The target is DNA polymerase III subunit beta from Gammaproteobacteria.

Target sequence: AEIAVQLEGDRMLVRSGLSRFSLSTLPAADFPNLDDWQSEVEFTLPQATMKRLIESTQFSMAHQDVRYYLNGMLFETEGSELRTVATDGHRLAVCSMPLEASLPSHSVIVPRKGVIELMRMLDGGENPLRVQIGSNNIRAHVGDFIFTSKLVDGRFPD

Starting minibinder: NDNIIFAFYIEYIDEDGDEILELVGLEKEGKGYLLSKFVYVKKKEFYILSKKIPIESLKRSENETIIKLAN

Predicted structure:
């Protein structure tokens, strides 16, 4: 398929077949670069494993709680396990799944909207998911997709 | 970012009532092309979704760019 892109002032006209769209442009200098950051934990797992971890705990996440750290999902490595935890203060969900490698103990909170997007990225195929976790970011690679999310500051309840 | 072929943005309120800003850009990266979407929520949370895009050809004229996607 072909896509034609034409600038008209500060608008961008996009044409594809019979479809036409007009969009607000962003100057190239204003488009962000991907920040470099150091990963502290890296691992690979099947997509099905991540899907199980998220699906098993997803409904227990808070949505708009004033305790902002509950509006997300805890991802925790310990030994050769990956565990997810979600709570809204009234219910708690926990799921643990094995990993191929032993990892340092590490614990991060992924924001709710990020968890939802990560789940959408999983296509049920055979491409493995490669995960990198740093102090402020998590990144996941699967196939041609790369997802990066800022992590939530805060302490998840026991 | 000097490698940007085009970029645009969209602002809206999502179903939760959160103010969302999405920035979308296509850039040349190495021998390929990367489409990235930066999503900012209430200016505190953000995430990026990127995808390598198979482009067969890209032809640029005075103020128009024609992109042909690979099969």
């Amino acid at each position: 398929a072909e896509i034609a892109v034409q600038l008209e002032g500060d608008r961008m006209l996009v044409r594809s077949g019979l479809s036409r769209f007009s969009l607000s442009t962003l100057p190239a200098a204003d488009f962000p670069n991907l920040d470099d950051w150091q990963s502290e934990v890296e691992f690979t797992l099947p997509q099905a494993t991540m899907k199980r971890l998220i699906e098993s705990t997803q409904f227990s996440m808070a949505h708009q709680d004033v305790r902002y750290y509950l509006n997300g999902m805890l991802f925790e490595t310990e030994g050769s396990e990956l565990r997810t935890v979600a709570t809204d203060g009234h219910r708690l969900a926990v799921c643990s799944m094995p990993l191929e490698a032993s990892l340092p103990s590490h614990s991060v909170i992924v924001p709710r909207k990020g968890v939802i997007e990560l789940m959408r990225m999983l296509d049920g195929g055979e491409n493995p998911l490669r995960v990198q976790i740093g102090s402020n970011n998590i990144r996941a690679h699967v196939g041609d997709f790369i997802f990066t999310s800022k992590l939530v500051d805060g302490r998840f309840p026991d | 970012n000097d490698n940007i072929i085009f970029a645009f943005y969209i602002e809206y309120i999502d179903e939760d009532g959160d103010e969302i800003l999405e920035l979308v850009g296509l850039e040349k990266e190495g021998k390929g092309y990367l489409l990235s979407k930066f999503v900012y929520v209430k200016k505190k949370e953000f995430y990026i979704l990127s995808k390598k895009i198979p482009i067969e050809s890209l032809k640029r004229s005075e103020n128009e760019t024609i992109i042909k996607l690979a099969n």

None of these binders has been made or tested, so all structures and binding effects are predictions.

## Mutant 1

Leu23→Met with Ile66→Tyr reduces predicted binding. Binder Met23 keeps leucine's contacts with target Leu26 and Pro32 and adds Phe31, while position 66 still rests on target Ala4. Elsewhere, binder Asn63 loses its backbone hydrogen bond to target Leu7, which may outweigh the extra packing. The starting design remains the parent.

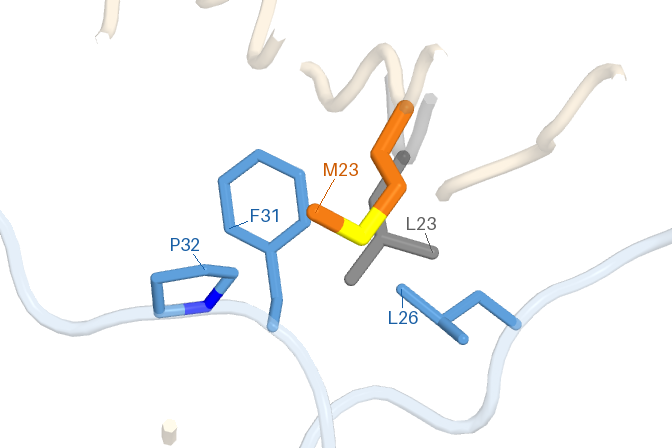
Leu23→Met, with the old side chain gray, the new one orange, and target Leu26, Phe31 and Pro32 blue. These views use one predicted model apiece and draw its polar contacts as dashes; the discussion ignores those that don't recur across predictions.

## Mutant 2

Leu23→Val, Gly25→Met and Lys68→Ile give a far poorer predicted binder that cannot be placed reliably on the target. Valine shortens the side chain that met target Leu26 and Pro32, methionine adds bulk near target Phe31, and isoleucine removes a positive charge beside target Glu2. Any of these could be responsible.

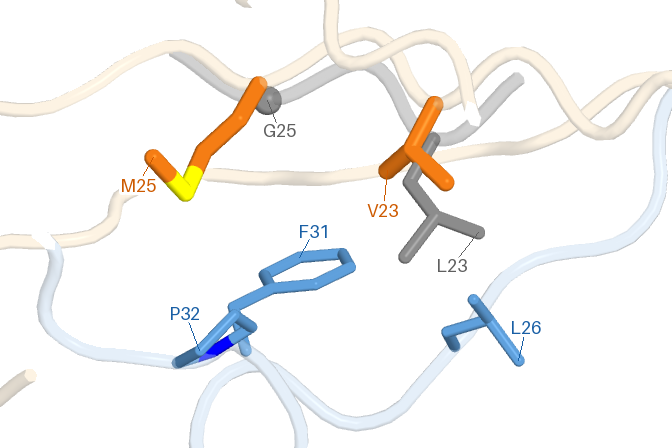
Leu23→Val and Gly25→Met beside target Leu26, Phe31 and Pro32.

## Mutant 3

With Ser36→Val and Ser50→Tyr, predicted binding is essentially unchanged, and neither is kept. Valine packs against target Phe31, which serine only grazed. Position 50 shifts its backbone hydrogen bond from target Ile146 to Thr148, while binder Phe46 loses its bond to target Lys150. The gains and losses may cancel.

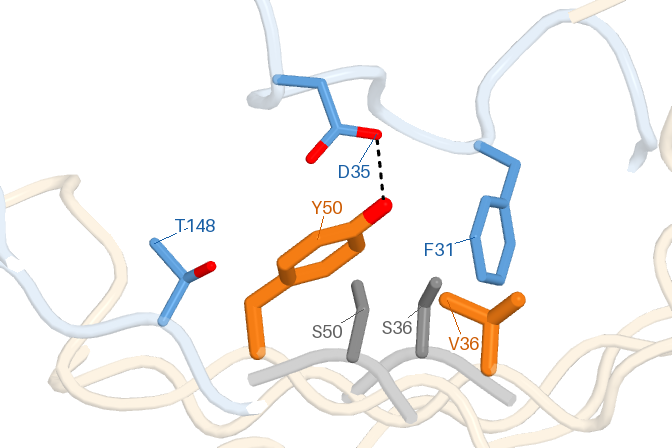
Ser50→Tyr and Ser36→Val near target Phe31, Asp35 and Thr148, with the parent overlaid on the new pose.

## Mutant 4

Phe8→Ile plus Asp14→Glu is expected to hurt badly, and no dependable binding mode emerges. In the parent, Phe8 lies against target Met12 and Leu23, and Asp14 forms a salt bridge with target Lys113. Isoleucine may underfill the hydrophobic patch, or the longer glutamate may misplace the charge.

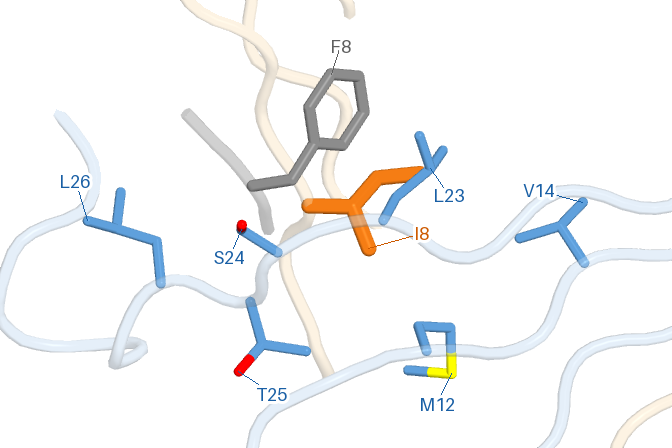
Phe8→Ile among target residues including Met12, Val14 and Leu23.

## Mutant 5

The modelled interface deteriorates with Glu27→Met and Tyr40→Met. Binder Met27 meets target Phe31 more fully than glutamate did, but position 40 loses its faint touch on target Pro32. Binder Phe38 also comes off target Phe31, so the new contact may be a poor substitute for that aromatic pairing.

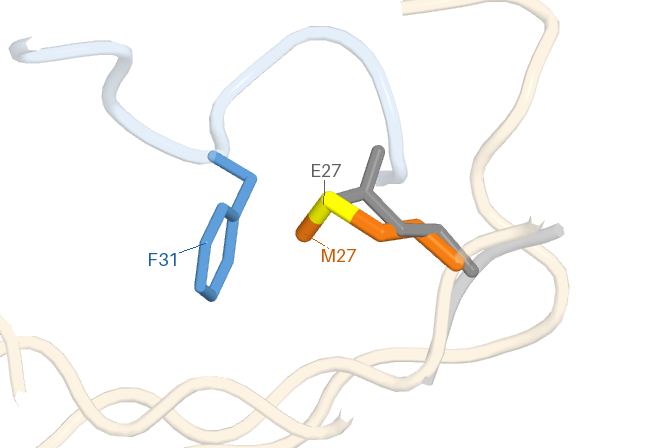
Glu27→Met next to target Phe31.

## Mutant 6

Asn1→Asp with Phe38→Tyr is predicted to be very harmful, leaving the binder's placement uncertain. The parent's Asn1 hydrogen-bonds to target Ala28 and Asn33, and its Phe38 nestles against target Phe31, Pro32 and Leu34. Burying a hydroxyl there could be costly, though the new charge at position 1 may also matter.

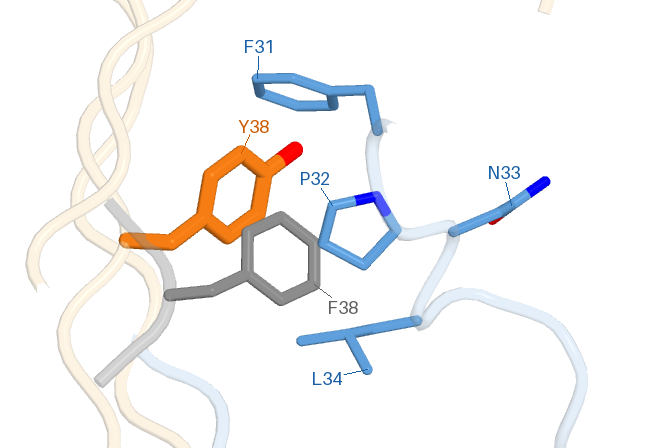
Phe38→Tyr beside target Phe31, Pro32, Asn33 and Leu34.

## Mutant 7

Gly25→Ile, Phe46→Ser and Ile67→Trp sharply reduce predicted binding and yield no trustworthy complex. The parent's Phe46 and Ile67 pair through their backbones with target Lys150 and Ile3, respectively. Such large size changes might disturb that pairing, or isoleucine might crowd target Phe31 where glycine left room.

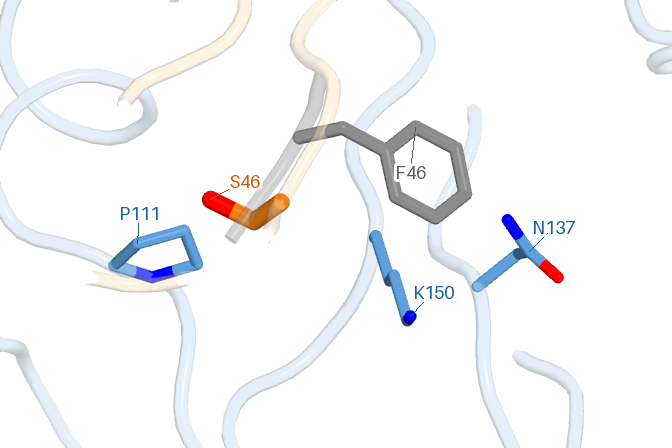
Phe46→Ser near target Pro111, Asn137 and Lys150.

## Mutant 8

Tyr9→Lys improves predicted binding, making this the new parent. Lysine preserves the backbone hydrogen bond from the binder's first strand to target Ser24 and still packs there, but gives up tyrosine's contacts with target Thr25 and Leu26. The contacts don't explain the gain; perhaps a flexible, polar side chain suits this strand edge better than a ring.

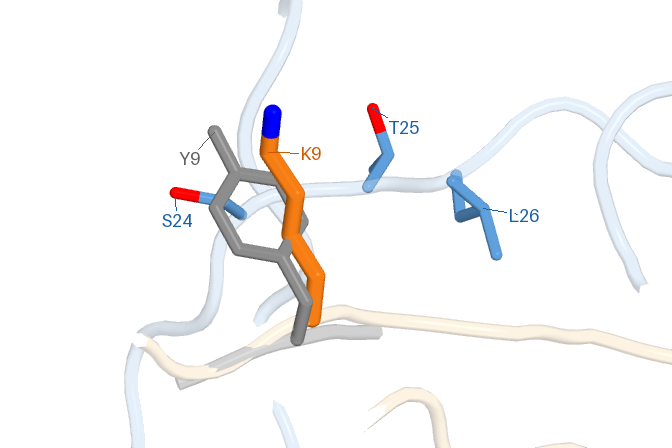
Tyr9→Lys alongside target Ser24, Thr25 and Leu26.

## Mutant 9

Leu23→Lys with Lys42→Asn makes a better predicted binder, and both carry forward. Binder Lys23 covers target Leu26, Phe31 and Pro32 as the parent's leucine does, and adds a hydrogen bond to the backbone of target Asp30. A hydrocarbon stem with a polar tip plausibly suits the rim of this hydrophobic patch. Position 42 has no lasting target contact before or after, but its contribution can't be separated.

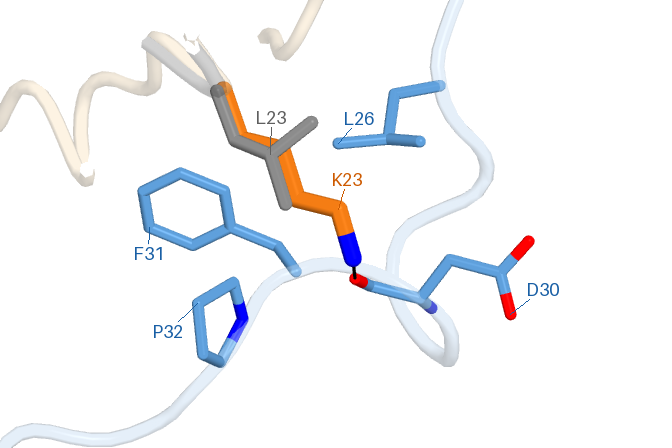
Leu23→Lys with target Leu26, Asp30, Phe31 and Pro32.

## Mutant 10

The modelled interface improves with Ile4→Leu, Glu45→Leu and Thr65→Ile, and all three join the parent. Each keeps its target partners: Ala28 and Phe31 for position 4, Lys150 for 45, and the Val5 backbone for 65. Elsewhere, binder Phe6, Lys9 and Glu27 gain packing on target Met12, Leu26 and Phe31, respectively, while some other contacts lapse. A subtly better overall fit is possible, with no single mutation clearly responsible.

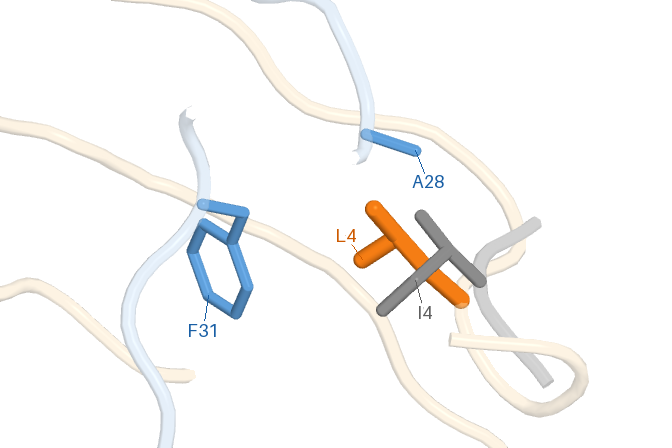
Ile4→Leu beside target Ala28 and Phe31.

## Mutant 11

Ala7→Ile, Lys23→Met and Leu49→Met together are expected to hurt severely. Binder Ile7 reaches target Ala28 but loses alanine's backbone hydrogen bond to target Leu26, and binder Met23 cannot reproduce lysine's bond to target Asp30. Position 49 stays against target Met121 and Phe147. Extra hydrophobic contact apparently fails to repay the lost hydrogen bonds.

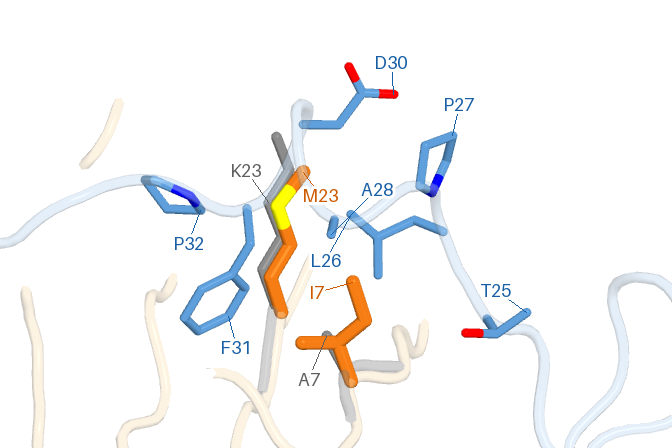
Ala7→Ile and Lys23→Met near target residues including Leu26, Ala28, Asp30 and Phe31.

## Mutant 12

Predicted binding is greatly reduced by Ala7→Phe, Ile67→His and Leu69→Val. Binder Phe7 keeps the bond to target Leu26 and adds contacts with target Pro27 and Asp30, but nearby binder Lys9 lets go of target Ser24. As with isoleucine, bulk at position 7 may strain the strand pairing. Positions 67 and 69 also lose their hold on target Ile3 and Ala1, an equally plausible cause.

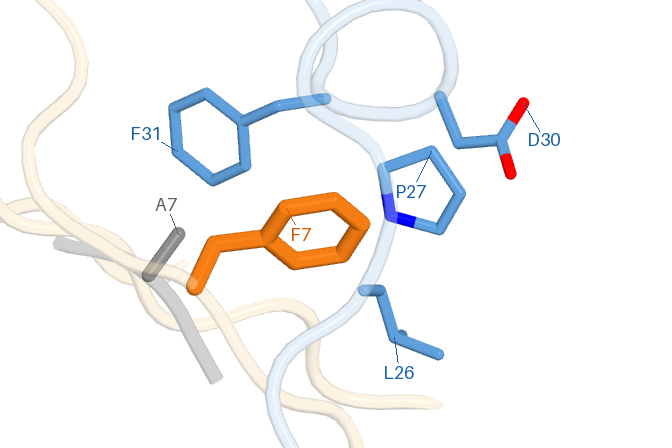
Ala7→Phe with target Leu26, Pro27, Asp30 and Phe31.

## Mutant 13

Glu11→Asp is predicted to be harmless but brings no clear gain, so the parent stands. Neither residue makes a steady contact with the target, and the negative charge is preserved.

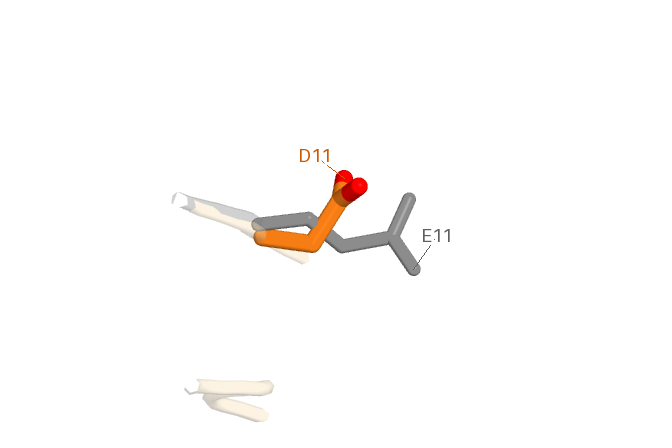
Glu11→Asp, with no target residue close enough to show.

## Mutant 14

Glu11→Pro and Phe46→Asp leave predicted binding about unchanged and are not retained. Position 11 remains off the interface. Like phenylalanine, binder Asp46 touches target Pro111 and hydrogen-bonds through its backbone to target Ser149 and Lys150. The ring therefore looks dispensable, suggesting that its loss alone doesn't explain mutant 7.

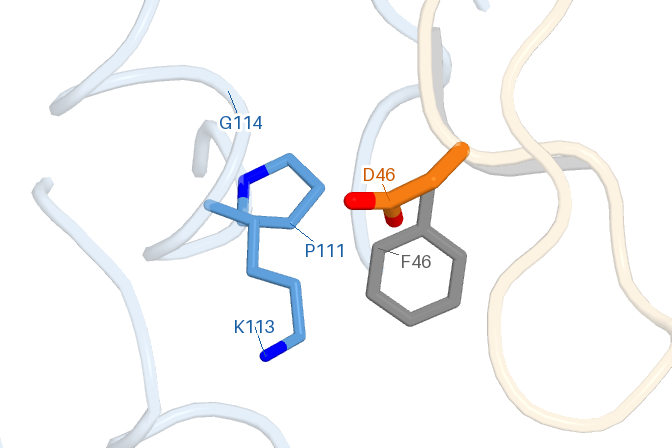
Phe46→Asp near target Pro111, Lys113 and Gly114.

## Mutant 15

Glu27→Lys with Ser50→Glu is expected neither to help nor to hurt, and the parent stays. Binder Lys27 remains on target Phe31 and adds a hydrogen bond to target Asn33. Position 50 keeps its bond to target Ile146, a backbone interaction that either residue can supply.

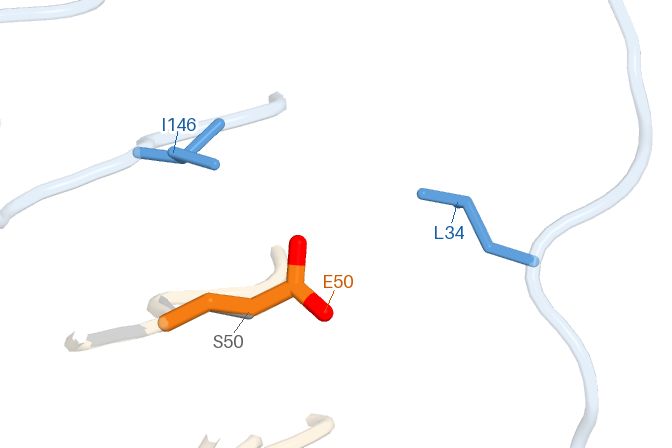
Ser50→Glu beside target Leu34 and Ile146.

## Mutant 16

Lys52→Met, Ile67→Thr and Leu69→Met produce a much poorer predicted binder. All three keep their backbone hydrogen bonds, but position 52 loses its packing and positive charge beside target Asp144, and position 69 stops packing against target Ala1. Binder Asn63 also loses its bond to target Leu7, suggesting that the last strand sits less securely.

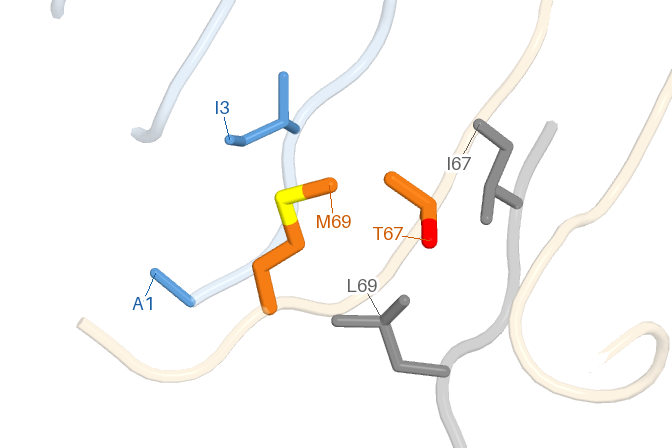
Leu69→Met and Ile67→Thr near target Ala1 and Ile3, with the parent overlaid on the new pose.

## What the predictions favor

Mutant 10 is the best design, a far better predicted binder than the start. It carries Ile4→Leu, Tyr9→Lys, Leu23→Lys, Lys42→Asn, Glu45→Leu and Thr65→Ile.

Final sequence: NDNLIFAFKIEYIDEDGDEILEKVGLEKEGKGYLLSKFVYVNKKLFYILSKKIPIESLKRSENEIIIKLAN

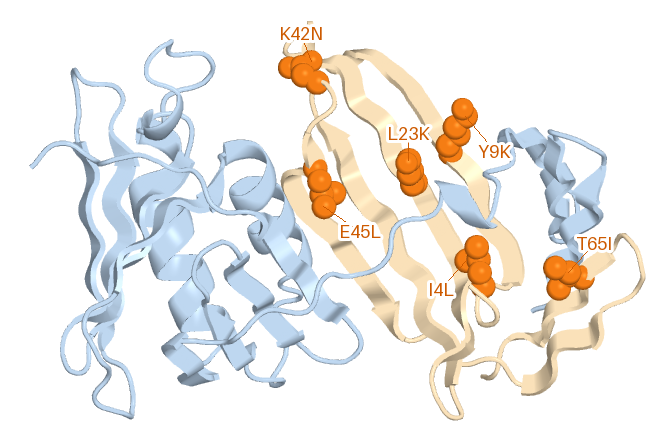
The final complex, with the target pale blue, the binder pale orange and the mutated side chains as orange spheres.

The predictions favor a binder that pairs its backbone with the target's along three stretches: binder 7 and 9 with target Leu26 and Ser24, binder 46–52 with target 144–150, and binder 63–69 with target 1–7. Hydrophobic side chains flank these bonds, with binder Leu4 and Phe38 on target Phe31, and binder Phe6 and Phe8 on target Met12. Binder aspartates 14, 16 and 18 meet the basic patch at target Arg112 and Lys113.

Lysine is favored over tyrosine at binder position 9 and probably suits 23, while 11, 46 and 50 appear tolerant. The cautions are less certain because they come from combined mutations: avoid bulk at 7 and 25, keep phenylalanine at 8 and 38, preserve Lys52, Ile67 and Leu69, and don't trade backbone hydrogen bonds for extra packing.